# Replacements in a minibinder against a cyanobacterial SH3 domain-containing protein

The target is an SH3 domain-containing protein from Cyanobacteriota.

Target sequence: MVTIQEKRELVNQTRETNRAVQVYDYADLSGVAINLPSSQRVKLTGIVGDGRAQIKEPVIGWVNATFLRVPTEIRKGARYRVRMTSAPNGLLAYWEPGKAQNDGPAGGATVFLTEPQDSYVEGGRRFVRVFYTGKANNERIGYVSQGPIGSTLGQPNSNFEGPL

Starting binder: SPDQDRMRRIARAGARQKPQLAGYELQSVERVEVPGITGSRLFVRARLFNPRTRDEFILWVEEN

Modelled complex:
């Protein structure tokens, strides 16, 4: 039995293929497949699970989620750089409050605020949701520390230079 | 209704496969049709809610 979940933050989000990929009939990546080229823009339905994602544009079906990346969109959200003086080894990223991931943006890396903007406060620090490329060249969206509560993006009291 | 009861049974069976859903209560079910390449597939869309944490989980279970 294939069980999958709906994630509201992924509904109607755009990704692009990082290689030529197949789009399958079924959530277990089986059935008839249609090929999409590398760099093809796709739109997520928000239904995901176990490394699989359903897309609805340009065709409806299921893809291996590891073959999708967040497109680099210059006009999506304000662009900043991770400040080398405050975060020389980069920043941890979180998928949700309290759920860290190892592959956060490196020091000096460019990040983009998401649209709509989102943030939360934890442990005296503000975390902002950004699109970024991780140290393993993985394109991701996650929450990263802006700095202390009261810090301002772009100012020296934050982990971010910019806007760029 | 017998259709709602069937969908609830499908949803509960799917939820049992995910241990992280312990403590969630089934709130509602609905049938959804998902178009595919060669035809449509039917799913039960289940809204689950954890009253202790107030977290929501939207589970989709393929209807055989």
């Amino acid at each position: 039995m294939v069980t999958i979940q709906e994630k509201r933050e992924l509904v109607n989000q755009t990704r692009e293929t990082n290689r030529a990929v197949q789009v399958y009939d079924y959530a277990d990546l089986s059935g008839v497949a249609i090929n999409l080229p590398s760099s093809q823009r796709v739109k997520l339905t928000g239904i995901v699970g176990d490394g699989r994602a359903q897309i609805k544009e340009p065709v409806i079906g299921w893809v291996n989620a590891t073959f999708l990346r967040v497109p680099t969109e210059i006009r999506k959200g304000a662009r900043y750089r991770v400040r080398m003086t405050s975060a020389p080894n980069g920043l941890l990223a979180y998928w949700e409050p309290g759920k860290a991931q190892n592959d956060g943006p490196a020091g000096g890396a460019t990040v983009f605020l998401t649209e709509p903007q989102d943030s939360y406060v934890e442990g005296g620090r503000r975390f902002v949701r950004v699109f970024y490329t991780g140290k393993a060249n993985n394109e991701r969206i996650g929450y990263v520390s802006q700095g202390p509560i009261g810090s301002t993006l772009g100012q020296p009291n934050s982990n971010f230079e910019g806007p760029l | 209704s017998p259709d709602q009861d069937r969908m609830r049974r499908i949803a509960r069976a799917g939820a049992r496969q995910k241990p992280q859903l312990a403590g969630y209560e089934l709130q509602s079910v609905e049938r959804v049709e998902v178009p595919g390449i060669t035809g449509s597939r039917l799913f039960v869309r289940a809204r689950l809610f954890n009253p202790r944490t107030r977290d929501e989980f939207i589970l989709w279970v393929e209807e055989n």

All structures and binding effects here were computed rather than measured, and the predictions may be mistaken.

## Round 1: I37M

I37M gave a large predicted gain and became the working design. In a binder loop, isoleucine had lain against target Y24, D25, V32 and I34, with a backbone hydrogen bond to D25. Methionine kept all this and also reached V23. Its longer, unbranched chain probably fitted this mostly hydrophobic patch more fully.

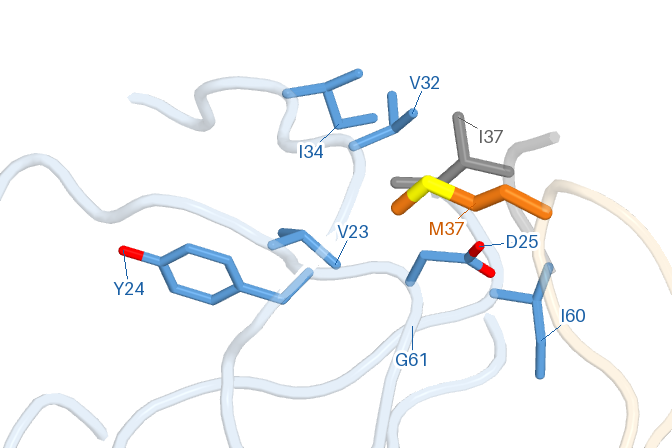
I37M near target V23, Y24, D25, V32 and I34, with the old side chain gray, the new one orange and target residues blue. Throughout, dashed lines are the polar contacts of just the one model drawn; the description keeps to bonds found in a majority of the models.

## Round 2: G14L and F43Q

Together, G14L and F43Q scored far below the working design. Binder G14, in the helix, had grazed target M1 and T3, while F43, in the second strand, rested on V2 and I4. The variant could not be placed reliably. Crowding by leucine or a polar glutamine at a hydrophobic contact could each be responsible.

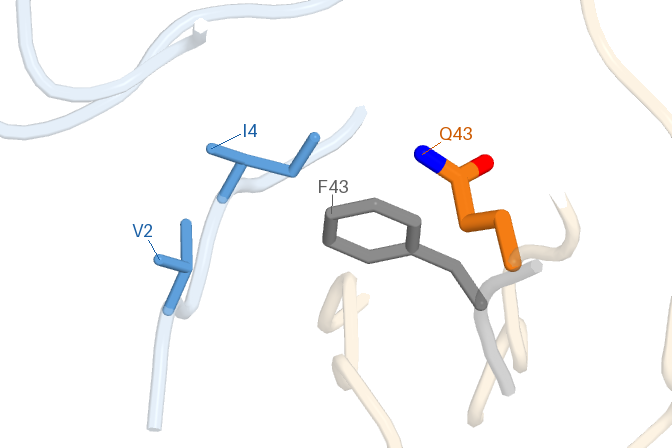
F43Q beside target V2 and I4, with the variant overlaid on the earlier pose.

## Round 3: A13L and F43M

Predicted binding was greatly reduced by A13L with F43M. The binder's helical A13 had touched target M1, and no dependable pose remained. Methionine kept position 43 hydrophobic, but either the missing ring or the bulkier residue at 13 may have spoiled the fit.

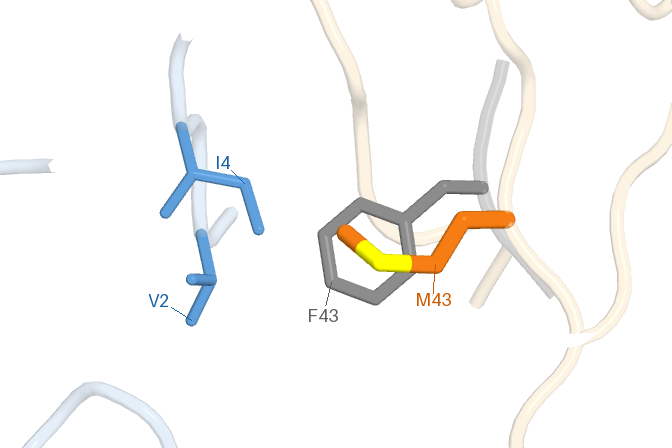
F43M beside target V2 and I4.

## Round 4: R41L

R41L brought a large predicted loss. This second-strand arginine had lain against target Y26, and with leucine the binding mode became uncertain. Arginine's reach and flat, charged tip may suit a tyrosine neighbor in a way that a short hydrocarbon cannot.

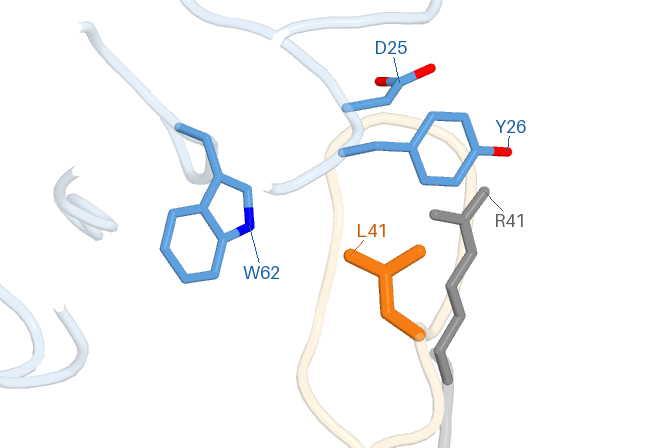
R41L with target D25, Y26 and W62.

## Round 5: R45H

R45H was expected to reduce affinity sharply. Binder R45, also in the second strand, had formed a salt bridge with target E6, and the variant had no trustworthy pose. Histidine, shorter and mostly neutral, probably could not sustain that pairing.

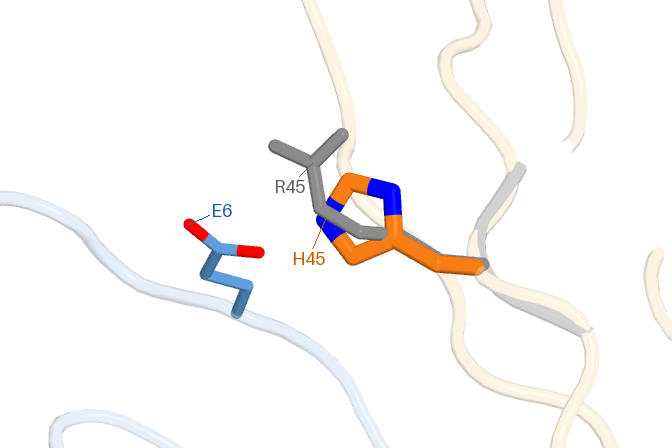
R45H and target E6, with the variant superposed on the earlier pose.

## Round 6: Q17N

Q17N scored below the working design. The helical glutamine had touched target M1, whereas asparagine, one methylene shorter, made no stable contact. Binder K18 also traded its salt bridge with target D50 for contact with T3. The lost reach may have unsettled this end of the helix.

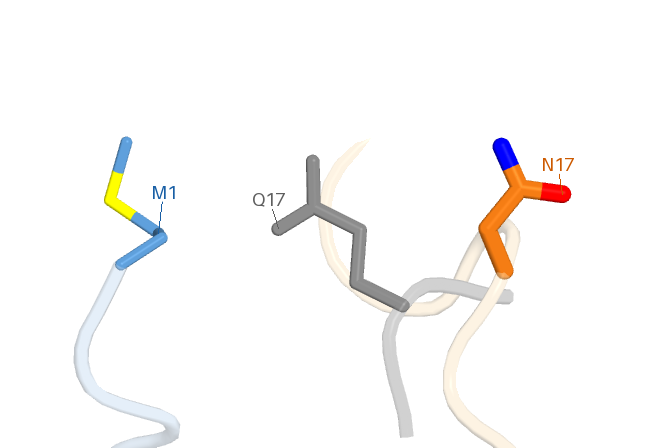
Q17N near target M1.

## Round 7: V34P and F43I

Combining V34P with F43I produced a large predicted loss. Binder V34, in the first strand, had only brushed target I4, Q54 and W62, and the variant's placement was unreliable. Proline might have distorted the strand, or isoleucine might have covered target V2 and I4 less well than phenylalanine.

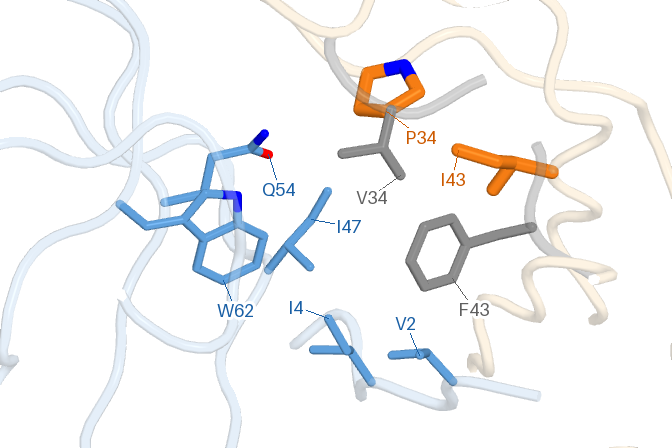
V34P and F43I among target V2, I4, I47, Q54 and W62.

## Round 8: E56V and E62K

With E56V and E62K, predicted binding fell steeply. Both sites were in the binder's third strand, where E56 had no persistent target contact and E62 lay against target V2, hydrogen-bonded backbone to backbone. No convincing pose emerged. The pair made the binder more positive, but neither replacement could be singled out.

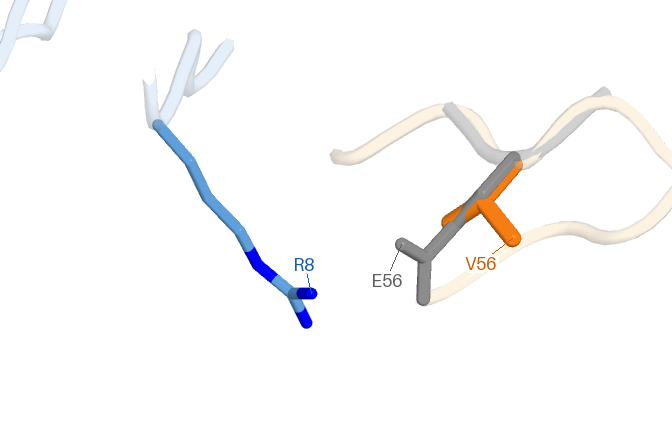
E56V near target R8, with the variant overlaid on the earlier pose.

## Round 9: E62I

E62I scored far below the working design. The binder's pairing with target V2 gave way to an uncertain pose. Isoleucine can make the same backbone bond and would seem a good neighbor for valine, so the contacts did not explain the loss.

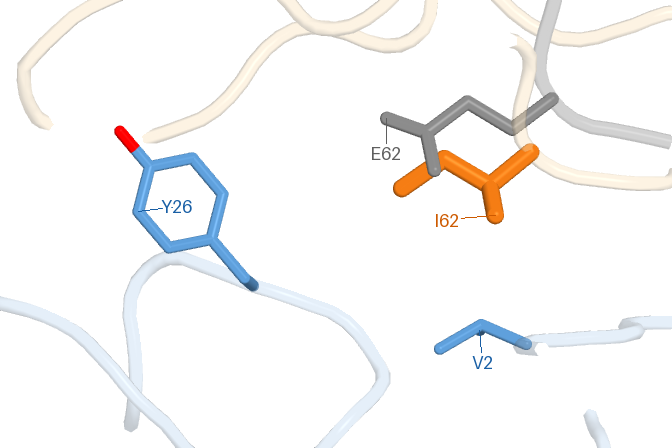
E62I with target V2 and Y26.

## Round 10: P35F

A large predicted loss followed P35F. The first-strand proline had rested on target I60, with its backbone hydrogen-bonded to Q54, and the variant found no reliable position. Proline's compact ring and restricted backbone may have helped hold both contacts.

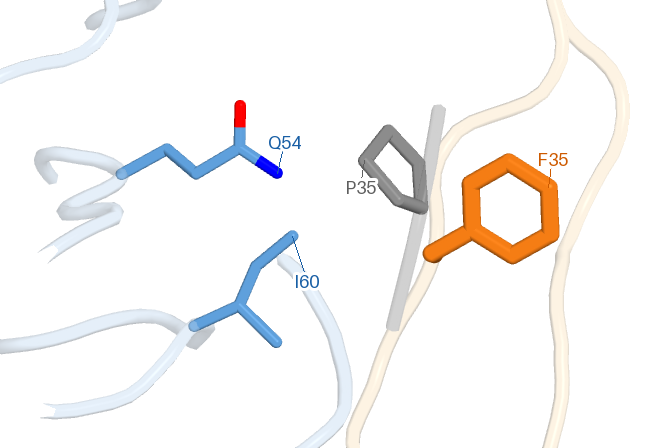
P35F beside target Q54 and I60.

## Round 11: A13V

Predicted binding was reduced by A13V. Valine touched target M1 just as alanine had, so the contacts offered no explanation. A β-branched side chain is less comfortable in a helix, which may have contributed.

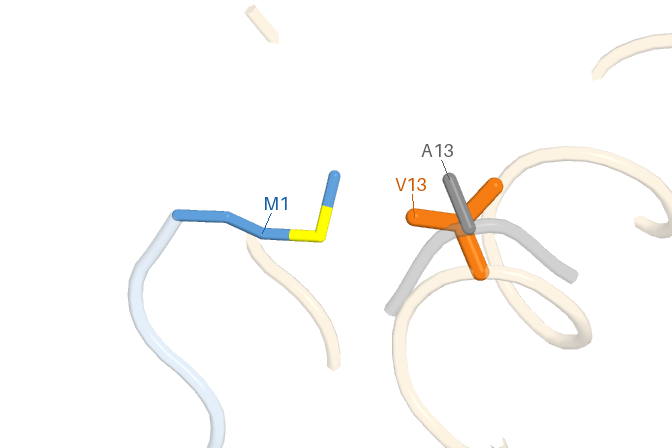
A13V beside target M1.

## Round 12: P35D and E62D

P35D with E62D was expected to weaken affinity greatly. These binder sites had engaged target Q54, I60 and V2, and the variant lacked a credible pose. One replacement put a charge beside hydrophobic I60, and the other shortened the side chain against V2. Their effects could not be separated.

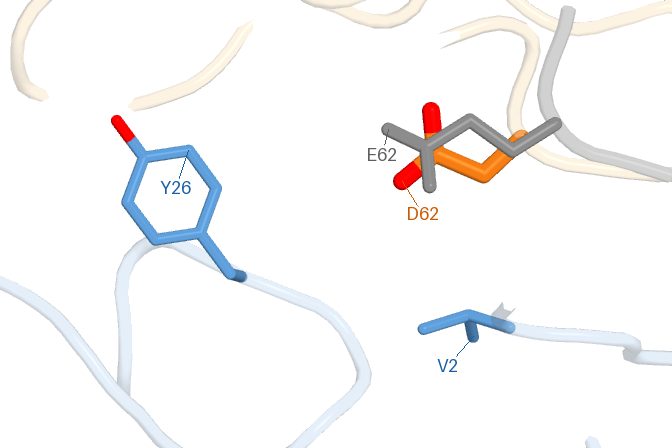
E62D with target V2 and Y26.

## Round 13: K18N and V61I

The pair K18N and V61I scored far below the working design. In a binder loop, K18's salt bridge with target D50 gave way to a faint touch on T3, while third-strand position 61 lost its hold on M1 and T3.

Binder I58 gained contact with target R8, but M37 left V23, and the backbone bonds from P35 to Q54 and T38 to D25 disappeared. The binder seemed to have shifted, through either replacement or both.

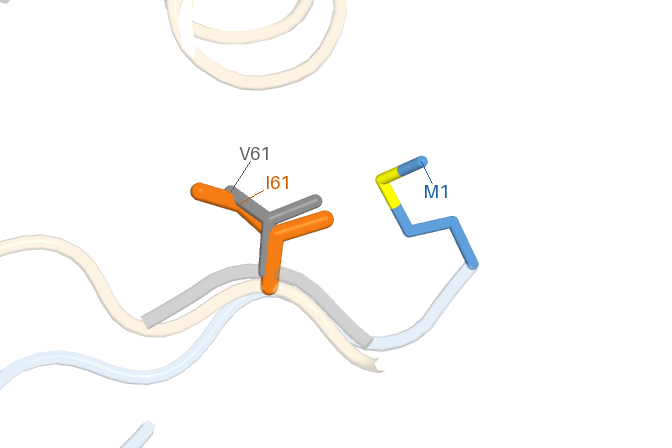
V61I near target M1, with the old binder laid onto the new pose.

## Round 14: T38S and W60M

T38S with W60M yielded a large predicted gain, and both entered the working design. In the binder loop, serine kept threonine's hydrogen bonds to target D25 but settled against Y26 instead, adding a backbone bond there. In the third strand, methionine retained tryptophan's backbone pairing with target I4 and its contacts with I4 and I47, while giving up E6.

Binder M37 now reached target I60, G39 made a backbone bond to Y26, and R41 formed a salt bridge with D28, although K18 lost its bridge to D50. Smaller side chains may have let the loop sit closer, but neither replacement was tested alone.

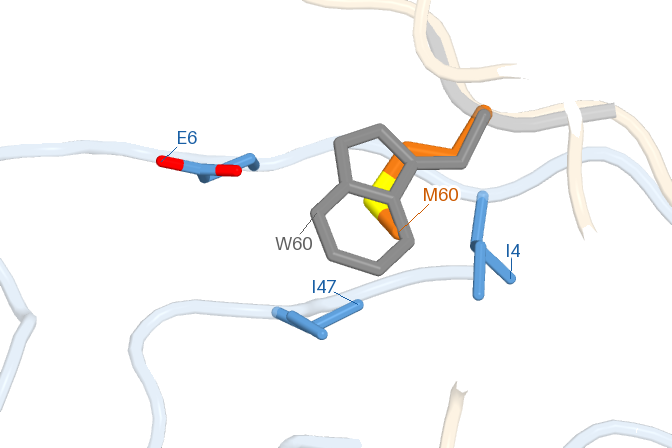
W60M with target I4, E6 and I47.

## Round 15: R41K

R41K greatly reduced predicted binding. Binder R41 had by then combined contact with target Y26, a salt bridge to D28 and a hydrogen bond to S30. Lysine kept only the Y26 contact. Taken with R41L, this suggested a need for arginine's reach and guanidinium group, beyond positive charge alone.

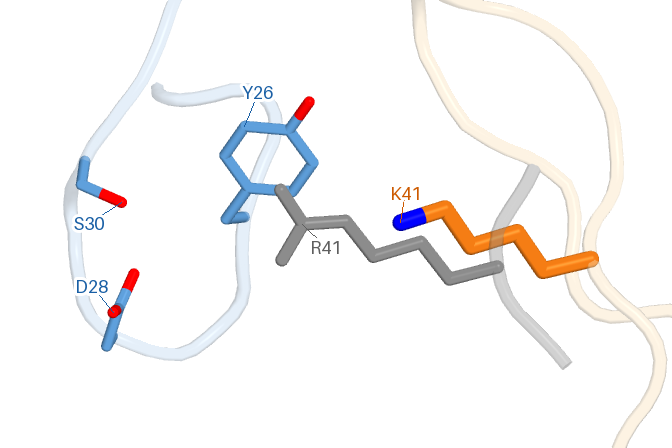
R41K with target Y26, D28 and S30.

## Round 16: M37F

M37F led to a large predicted loss. Phenylalanine kept target Y24, D25 and I60 and picked up A33, but lost V23, V32 and I34. Binder S38 and G39 also came away from target Y26. The rigid ring probably could not enter where methionine did, and displaced the loop.

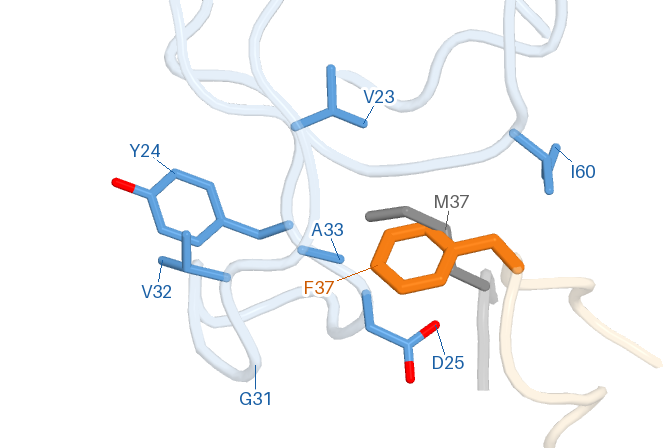
M37F amid target V23, Y24, D25, V32, A33 and I60.

## The final design

The best design came from round 14 and carried I37M, T38S and W60M. It scored far above the start, with a confidently predicted interface.

Final binder: SPDQDRMRRIARAGARQKPQLAGYELQSVERVEVPGMSGSRLFVRARLFNPRTRDEFILMVEEN

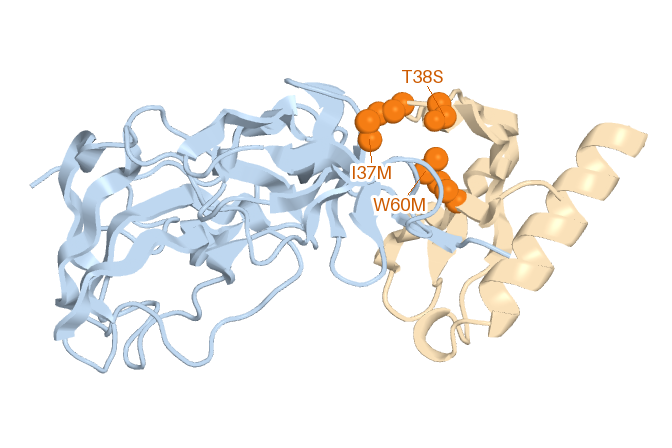
The final complex, with the target pale blue, the binder pale orange and side chains that differ from the start as orange spheres.

## What this target wants from a binder

The predictions favored a binder strand paired with target V2, I4 and E6 through positions 62, 60 and 58, and a loop fitted against target V23 to Y26. They favored flexible methionine at binder position 37, proline at 35 against target I60, arginine at 41 for Y26, D28 and S30, and arginine at 45 for E6. Small, polar S38 and hydrophobic M60 were favored as a pair.

Alanine at 13 and glutamine at 17 suited target M1, and glutamate at 62 outscored isoleucine. Keeping F43 over target V2 and I4 looked prudent, though it was only ever replaced alongside another residue. The predictions argued against aromatic bulk at 35 or 37, β-branching at 13, and shorter side chains at 17, 41 or 45, even where the chemistry looked conservative.